# Mutations in a minibinder against the exodeoxyribonuclease VII small subunit

The target is an archaeal exodeoxyribonuclease VII small subunit, or possibly one domain of it.

Target sequence: MMTMNDKRYTDNIHRIEEIISQLDAGKLPPEEAKKLFGTAKNLIEECEAILNSYSGIIEEMSFVSAGT

Starting binder sequence: MSRKERVLERLREYEARRAARLAANAGANFAGESRLARLKRRLREAADRRLDRAAERLEREVVPSPETLTDQEAADDVIEALEELEQ

Predicted starting complex, target first:
């Protein structure tokens, strides 16, 4: 079963891809494009935070497995 | 299987999926680049294209239109934000 963070990461990736596709189409009014750029930036930041939290967990789990 | 062992197994599976995503993306975007890094590059490229179009309009316009200035500002803002994330 996918964890809450795994689902959030996957959903964010899909949303970023959709936003990029809309921006690549070149049809958006300027204010709408600005909002989508901001949204995509926020989603990327969240994805990086999720990945960074996994890296910390892996380090802790490796330490704990050695120590029980 | 203990709870600790199941947590470690799930984390190993996550790392394997991450590694597979990196491998799947490597051929088009440079070896080792994550899918997230590729999406950041694609977003930057979309912003650059809008900026280029805005610049072309500014060269033709005697008085810059509000729409052209908004496009320039939006694209510049995104590029700056992406550069901050690269730190």

All structures and effects on binding described here are computational predictions, and none comes from experiment.

(1) The first variant introduces L36N+D71G into the starting binder, which serves as the initial parent sequence, and its predicted affinity is lower. In the parent sequence, L36 on helix 2 rests against target I44, C47 and E48, while D71 on helix 3 meets target P30. The variant cannot be placed reliably on the target. A polar asparagine probably suits the leucine's site poorly, and glycine leaves no side chain for P30, but the two effects cannot be separated.

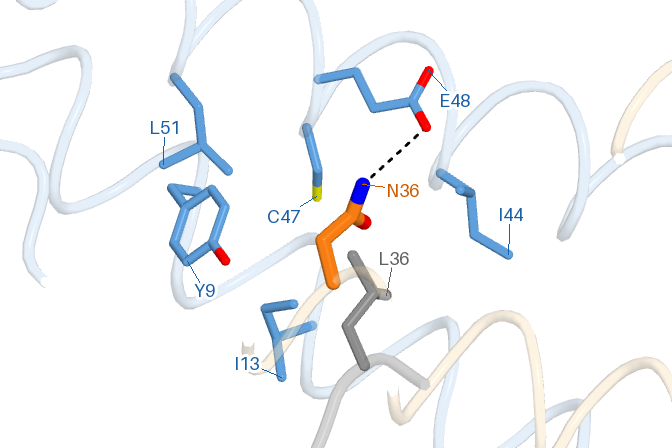
L36N beside target I44, C47 and E48, with the old side chain in gray, the new one in orange and target residues in blue. These views use one predicted model apiece and draw its polar contacts as dashes; only those that persist from model to model count as bonds in the text.

(2) L36K+R50E gives a large predicted loss. Binder R50, on helix 2, normally hydrogen-bonds to the backbone of target L28 and lies against target A33 and F37. Glutamate cannot donate such a bond, and lysine at position 36 brings a charge to a largely nonpolar patch. Either mutation could explain why no dependable bound structure emerges.

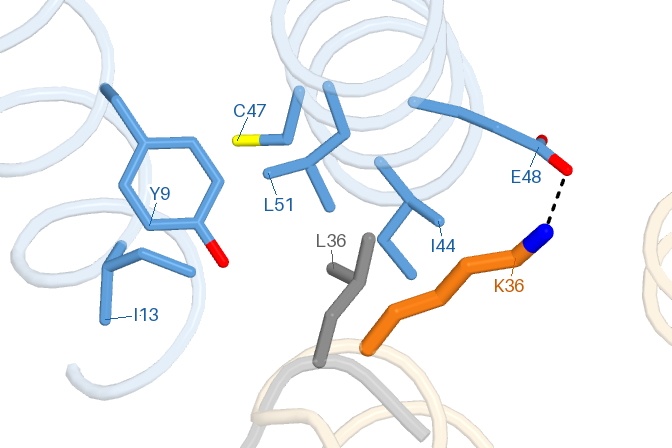
L36K, with target I13, I44, C47 and E48 nearby.

(3) V78T, on helix 3, is predicted to be harmless but brings no gain. Threonine has nearly the shape of valine and keeps its contact with target F37, which suggests that a hydroxyl is tolerated in this setting. The parent sequence retains valine.

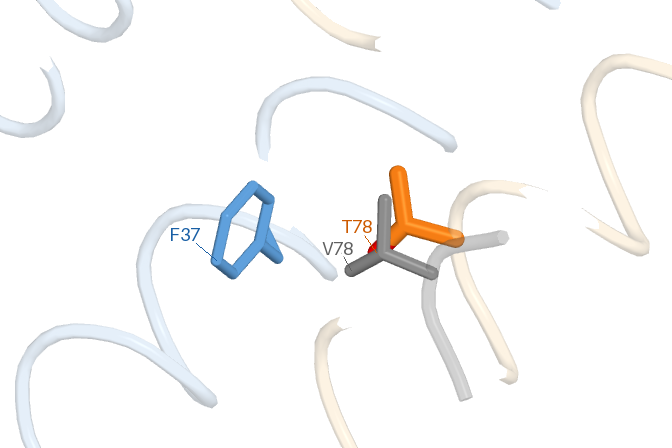
V78T next to target F37.

(4) With K4S+T70H, predicted affinity is much higher, and the variant becomes the parent sequence. On helix 3, T70 touches target P30 and E31; histidine keeps the P30 contact and forms a hydrogen bond to E31. The binder also shifts, so that V78 meets target K34 as A74 leaves it, E84 forms a salt bridge with target K41, and L85 reaches that same lysine. Position 4, on helix 1, has no stable target contact in either form. T70H is therefore the likelier cause, although it is not tested alone.

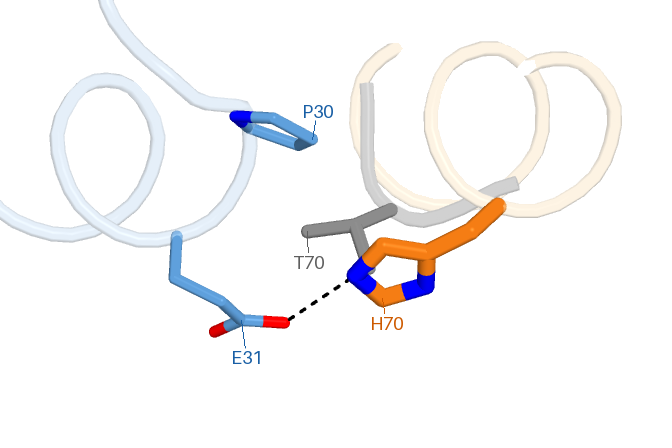
T70H alongside target P30 and E31.

(5) D77P is predicted to be very harmful. Binder D77 forms a salt bridge with target K34, whereas the proline variant has no well-defined position on the target. Proline removes the charge and lacks the backbone amide hydrogen that a helix relies on, so it may also distort helix 3.

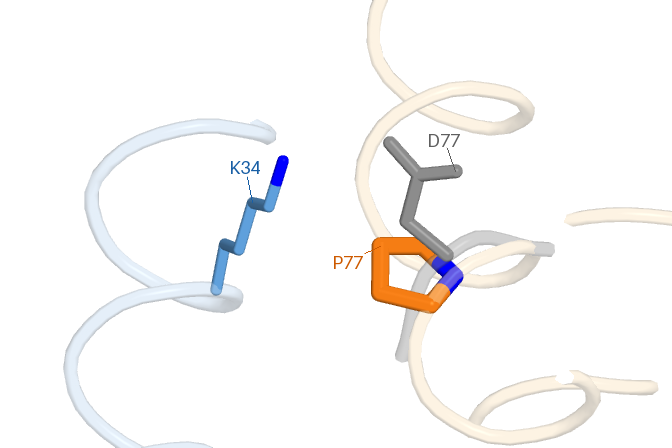
D77P near target K34, with the variant laid onto the pose of the parent sequence.

(6) The pair F30V+R50I is predicted to weaken binding. Isoleucine at position 50 touches target P30 and F37, but gives up the arginine's hydrogen bond to L28 and its contact with A33. As the binder moves, L82 gains target F37 and H70 loses target P30. Loop position 30 of the binder makes no lasting contact before or after, so the missing arginine is the more direct explanation, though an effect of F30V remains possible.

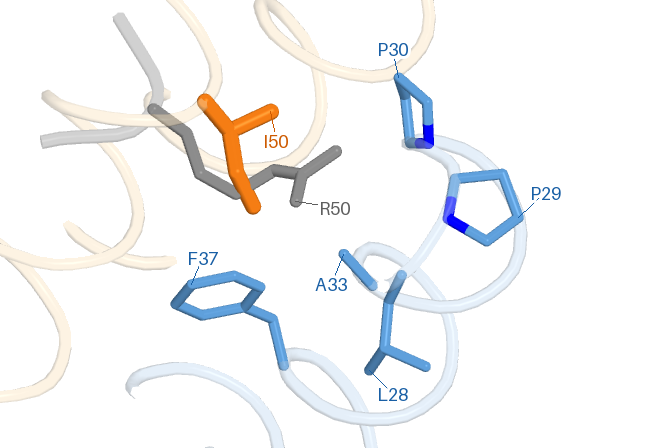
R50I among target L28, P30, A33 and F37.

(7) A75L, on helix 3, yields a predicted gain and is carried forward. Neither residue contacts the target consistently in this comparison, but the binder settles differently. R50 adds a hydrogen bond to the backbone of target L23, L82 comes against target F37, and H70 parts from target P30. The larger side chain may act indirectly, by adjusting how the helices sit on the target.

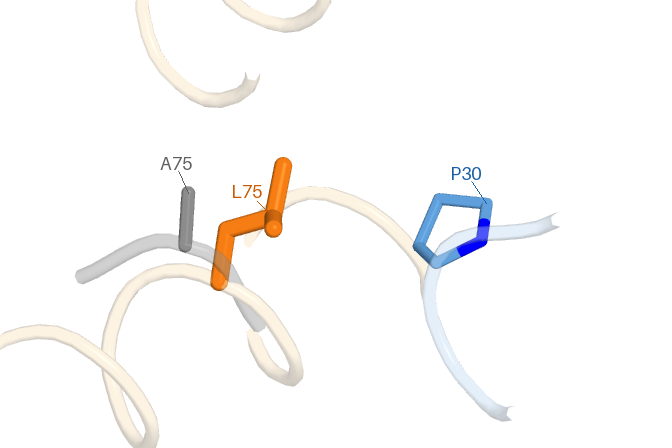
A75L in the vicinity of target P30.

(8) S34T+R44L is predicted to be helpful, and both mutations join the parent sequence. Position 34 lies in a loop and position 44 on helix 2, and neither engages the target steadily before or after mutation. The contacts do not explain the gain or show which mutation provides it.

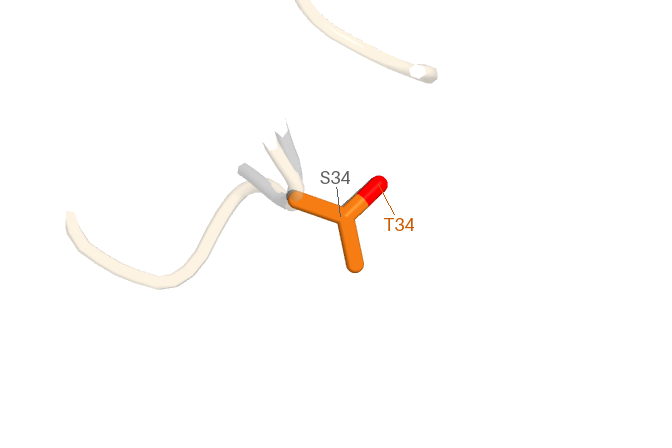
S34T, with no target residue close enough to be drawn.

(9) Predicted affinity is much lower with A47F. The alanine on helix 2 sits directly against target F37, and its replacement leaves no reliable model of the complex. A space that fits a methyl group probably cannot take an aromatic ring without pushing the two proteins apart.

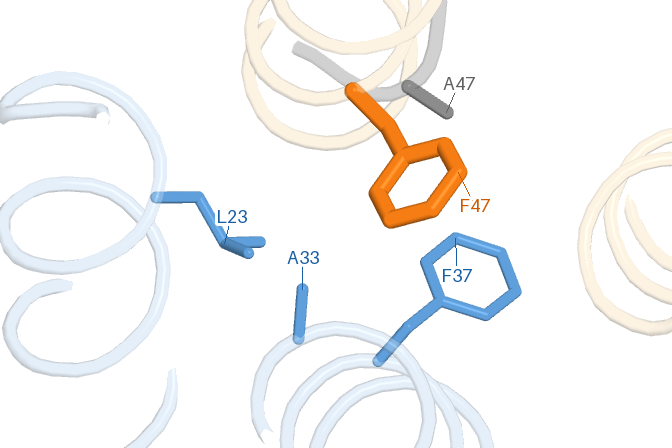
A47F with target L23, A33 and F37.

(10) R42T+L43A, at adjacent positions on helix 2, produces a large predicted loss. In the parent sequence both residues touch target I20, and L43 also reaches target F37 and A40. How the variant would sit on the target is uncertain. Shortening both side chains probably strips packing from the hydrophobic centre of the interface, although the share of each is unknown.

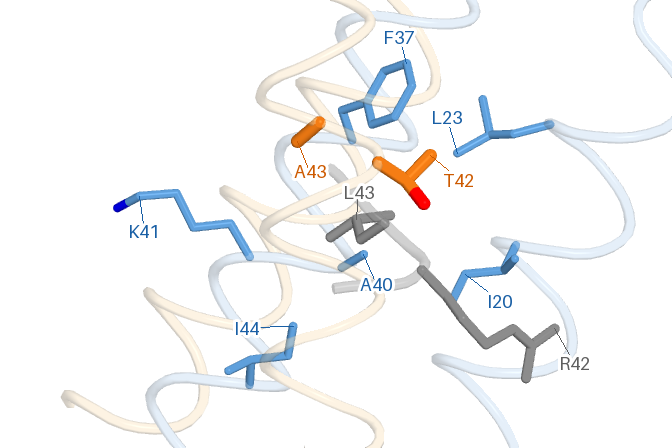
R42T+L43A near target I20, F37 and A40, with the variant laid onto the pose of the parent sequence.

(11) V62P+V78T is predicted to weaken binding greatly. V78 now touches both target K34 and F37, and threonine keeps only F37. Binder R50 also loses its bond to target L23, and H70 its packing against target E31. Position 62 has no steady target contact, but proline could reshape its loop. The earlier tolerance of V78T was seen in a different parent sequence, so either mutation may contribute.

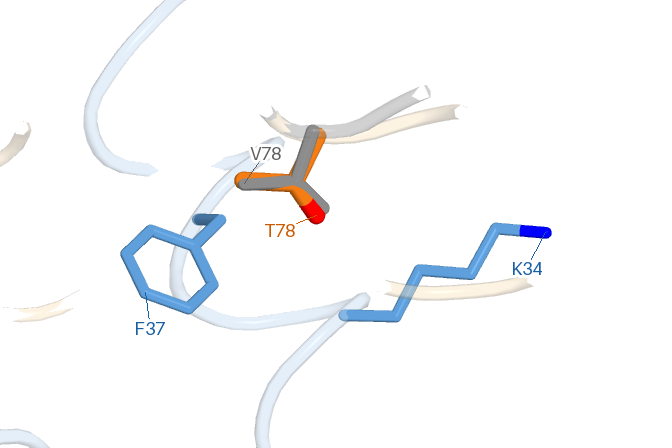
V78T beside target K34 and F37.

(12) For A81R+L85A, near the end of helix 3, the predicted loss is large. A81 ordinarily lies against target K41, and L85 covers target K41, I44 and E45. No convincing bound arrangement is found for the variant. Arginine would put bulk and positive charge beside a lysine, while alanine would remove most of the leucine's packing surface, making both plausible causes.

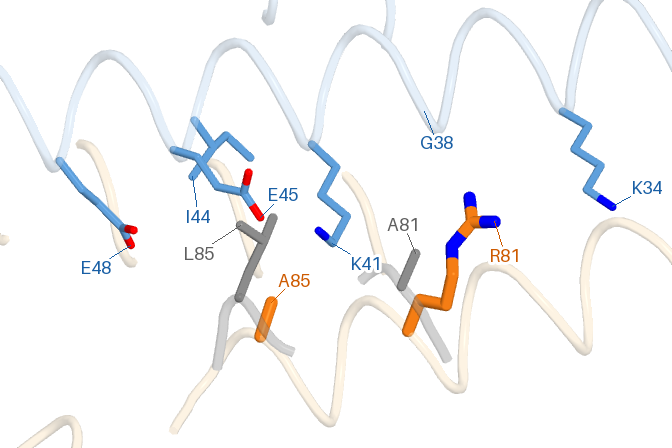
A81R+L85A with target K41, I44 and E45.

(13) Q72M+V78T lowers predicted affinity. Threonine again keeps target F37 and loses K34, while position 72 on helix 3 has no persistent contact in either form. Binder L82 gains target K41, but R50 loses its bond to target L23, and H70 both its bond to and its packing against target E31. The resemblance to variant 11 suggests that valine matters more in this parent sequence, though neither variant isolates it.

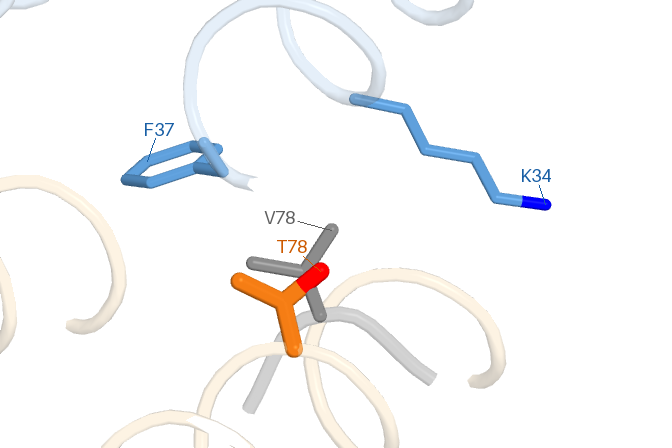
V78T and the neighbouring target residues K34 and F37.

(14) L11I+A20E, both on helix 1, is predicted to be very harmful. Neither position holds a target contact before or after, and the only change at the interface is that binder E84 gains packing and a salt bridge with target K41. The contacts do not account for the loss; a disturbance of the binder's own fold is one possibility.

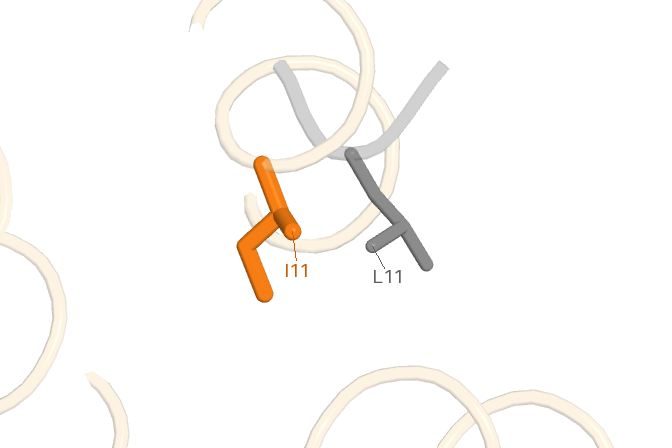
L11I, with no target residue near enough to show.

(15) A large predicted loss follows R50N+V78T. Asparagine retains the bond to target L23 and the contact with A33, but loses L28 and F37, and T78 only grazes target K34 and F37. Binder A46 moves from target F37 to L23, while R53 and A74 pick up target G26 and P30, respectively. Farther along, A81 loses target K41 and L85 loses target I44. The new contacts apparently fail to make up for weaker packing along the target helix.

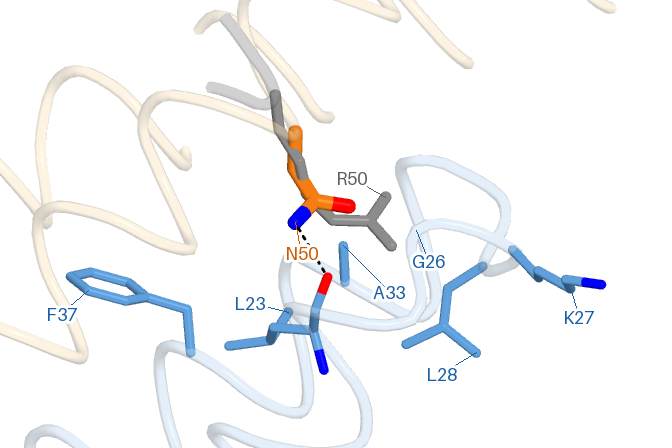
R50N among target L23, L28, A33 and F37.

(16) R50N+D77T has much lower predicted affinity. N50 makes only marginal contact with target L23, L28 and A33, and T77 touches target K34 without the aspartate's salt bridge. Binder A46 again trades target F37 for L23, and R53 and R57 reach target G26 and P30, respectively. H70 loses its hydrogen bond to target E31, and L85 its contact with target E45. Each mutation removes a polar anchor, so both may contribute.

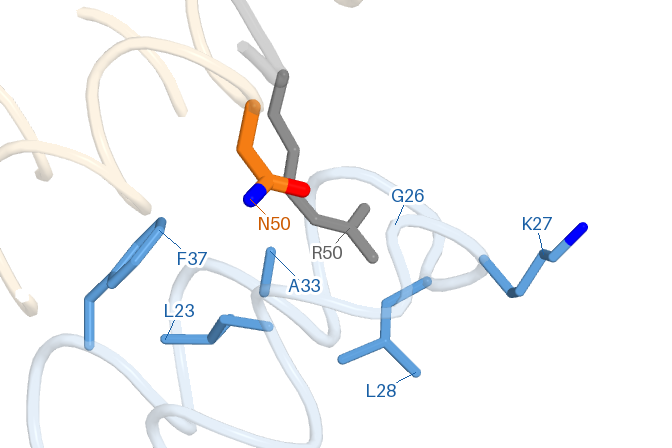
R50N near target L23, G26, L28 and A33.

(17) R50N alone is predicted to weaken binding greatly. Arginine bonds to the backbone of target L23 and L28 and lies against A33 and F37, whereas asparagine scarcely reaches L23 and A33. This mutation could thus be enough to explain the losses in variants 15 and 16. Together with the glutamate and isoleucine variants, it suggests that the site needs both length and hydrogen-bond donors.

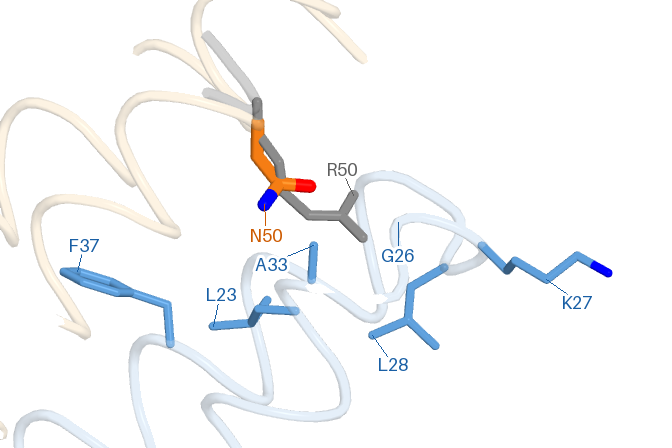
R50N with target L23, L28, A33 and F37.

The best design is variant 8, which carries K4S+S34T+R44L+T70H+A75L and has much higher predicted affinity than the starting binder.

Final binder sequence: MSRSERVLERLREYEARRAARLAANAGANFAGETRLARLKRRLLEAADRRLDRAAERLEREVVPSPETLHDQEALDDVIEALEELEQ

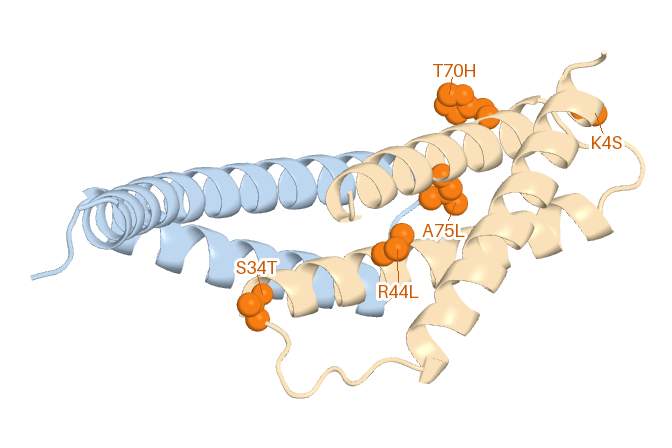
The final complex, with the target in pale blue, the binder in pale orange and side chains that differ from the start as orange spheres.

The predictions favor a binder that covers the target's hydrophobic face with two helices and secures the edges with polar contacts. On helix 2, L36, L39 and L43 provide aliphatic packing across target I13, I16, I20, F37 and I44, with R42 also resting on I20, and position 47 is best kept small against F37. The clearest preference is for arginine at position 50, which reaches the backbone of target L23 and L28. Binder R35, K40 and R49 form modelled salt bridges with target E17, E48 and D24, respectively, although these residues, like L39, are never varied.

On helix 3, the favored arrangement has histidine at position 70 bonding to target E31, leucine at 75, which touches target P30 in the final model, and aspartate at 77 paired with target K34. Nonpolar V78, A81, L82 and L85 continue the interface over target F37, K41 and I44. The predictions argue against bulk at position 47, a shorter side chain at 50 and proline at 77. With less certainty, because the evidence comes from paired mutations, they also disfavor polar or charged residues at 36, shortening at 42, 43 or 85, threonine at 78 in the later parent sequence, and arginine at 81. Positions without target contacts also need care, since mutations there can move predicted affinity in either direction.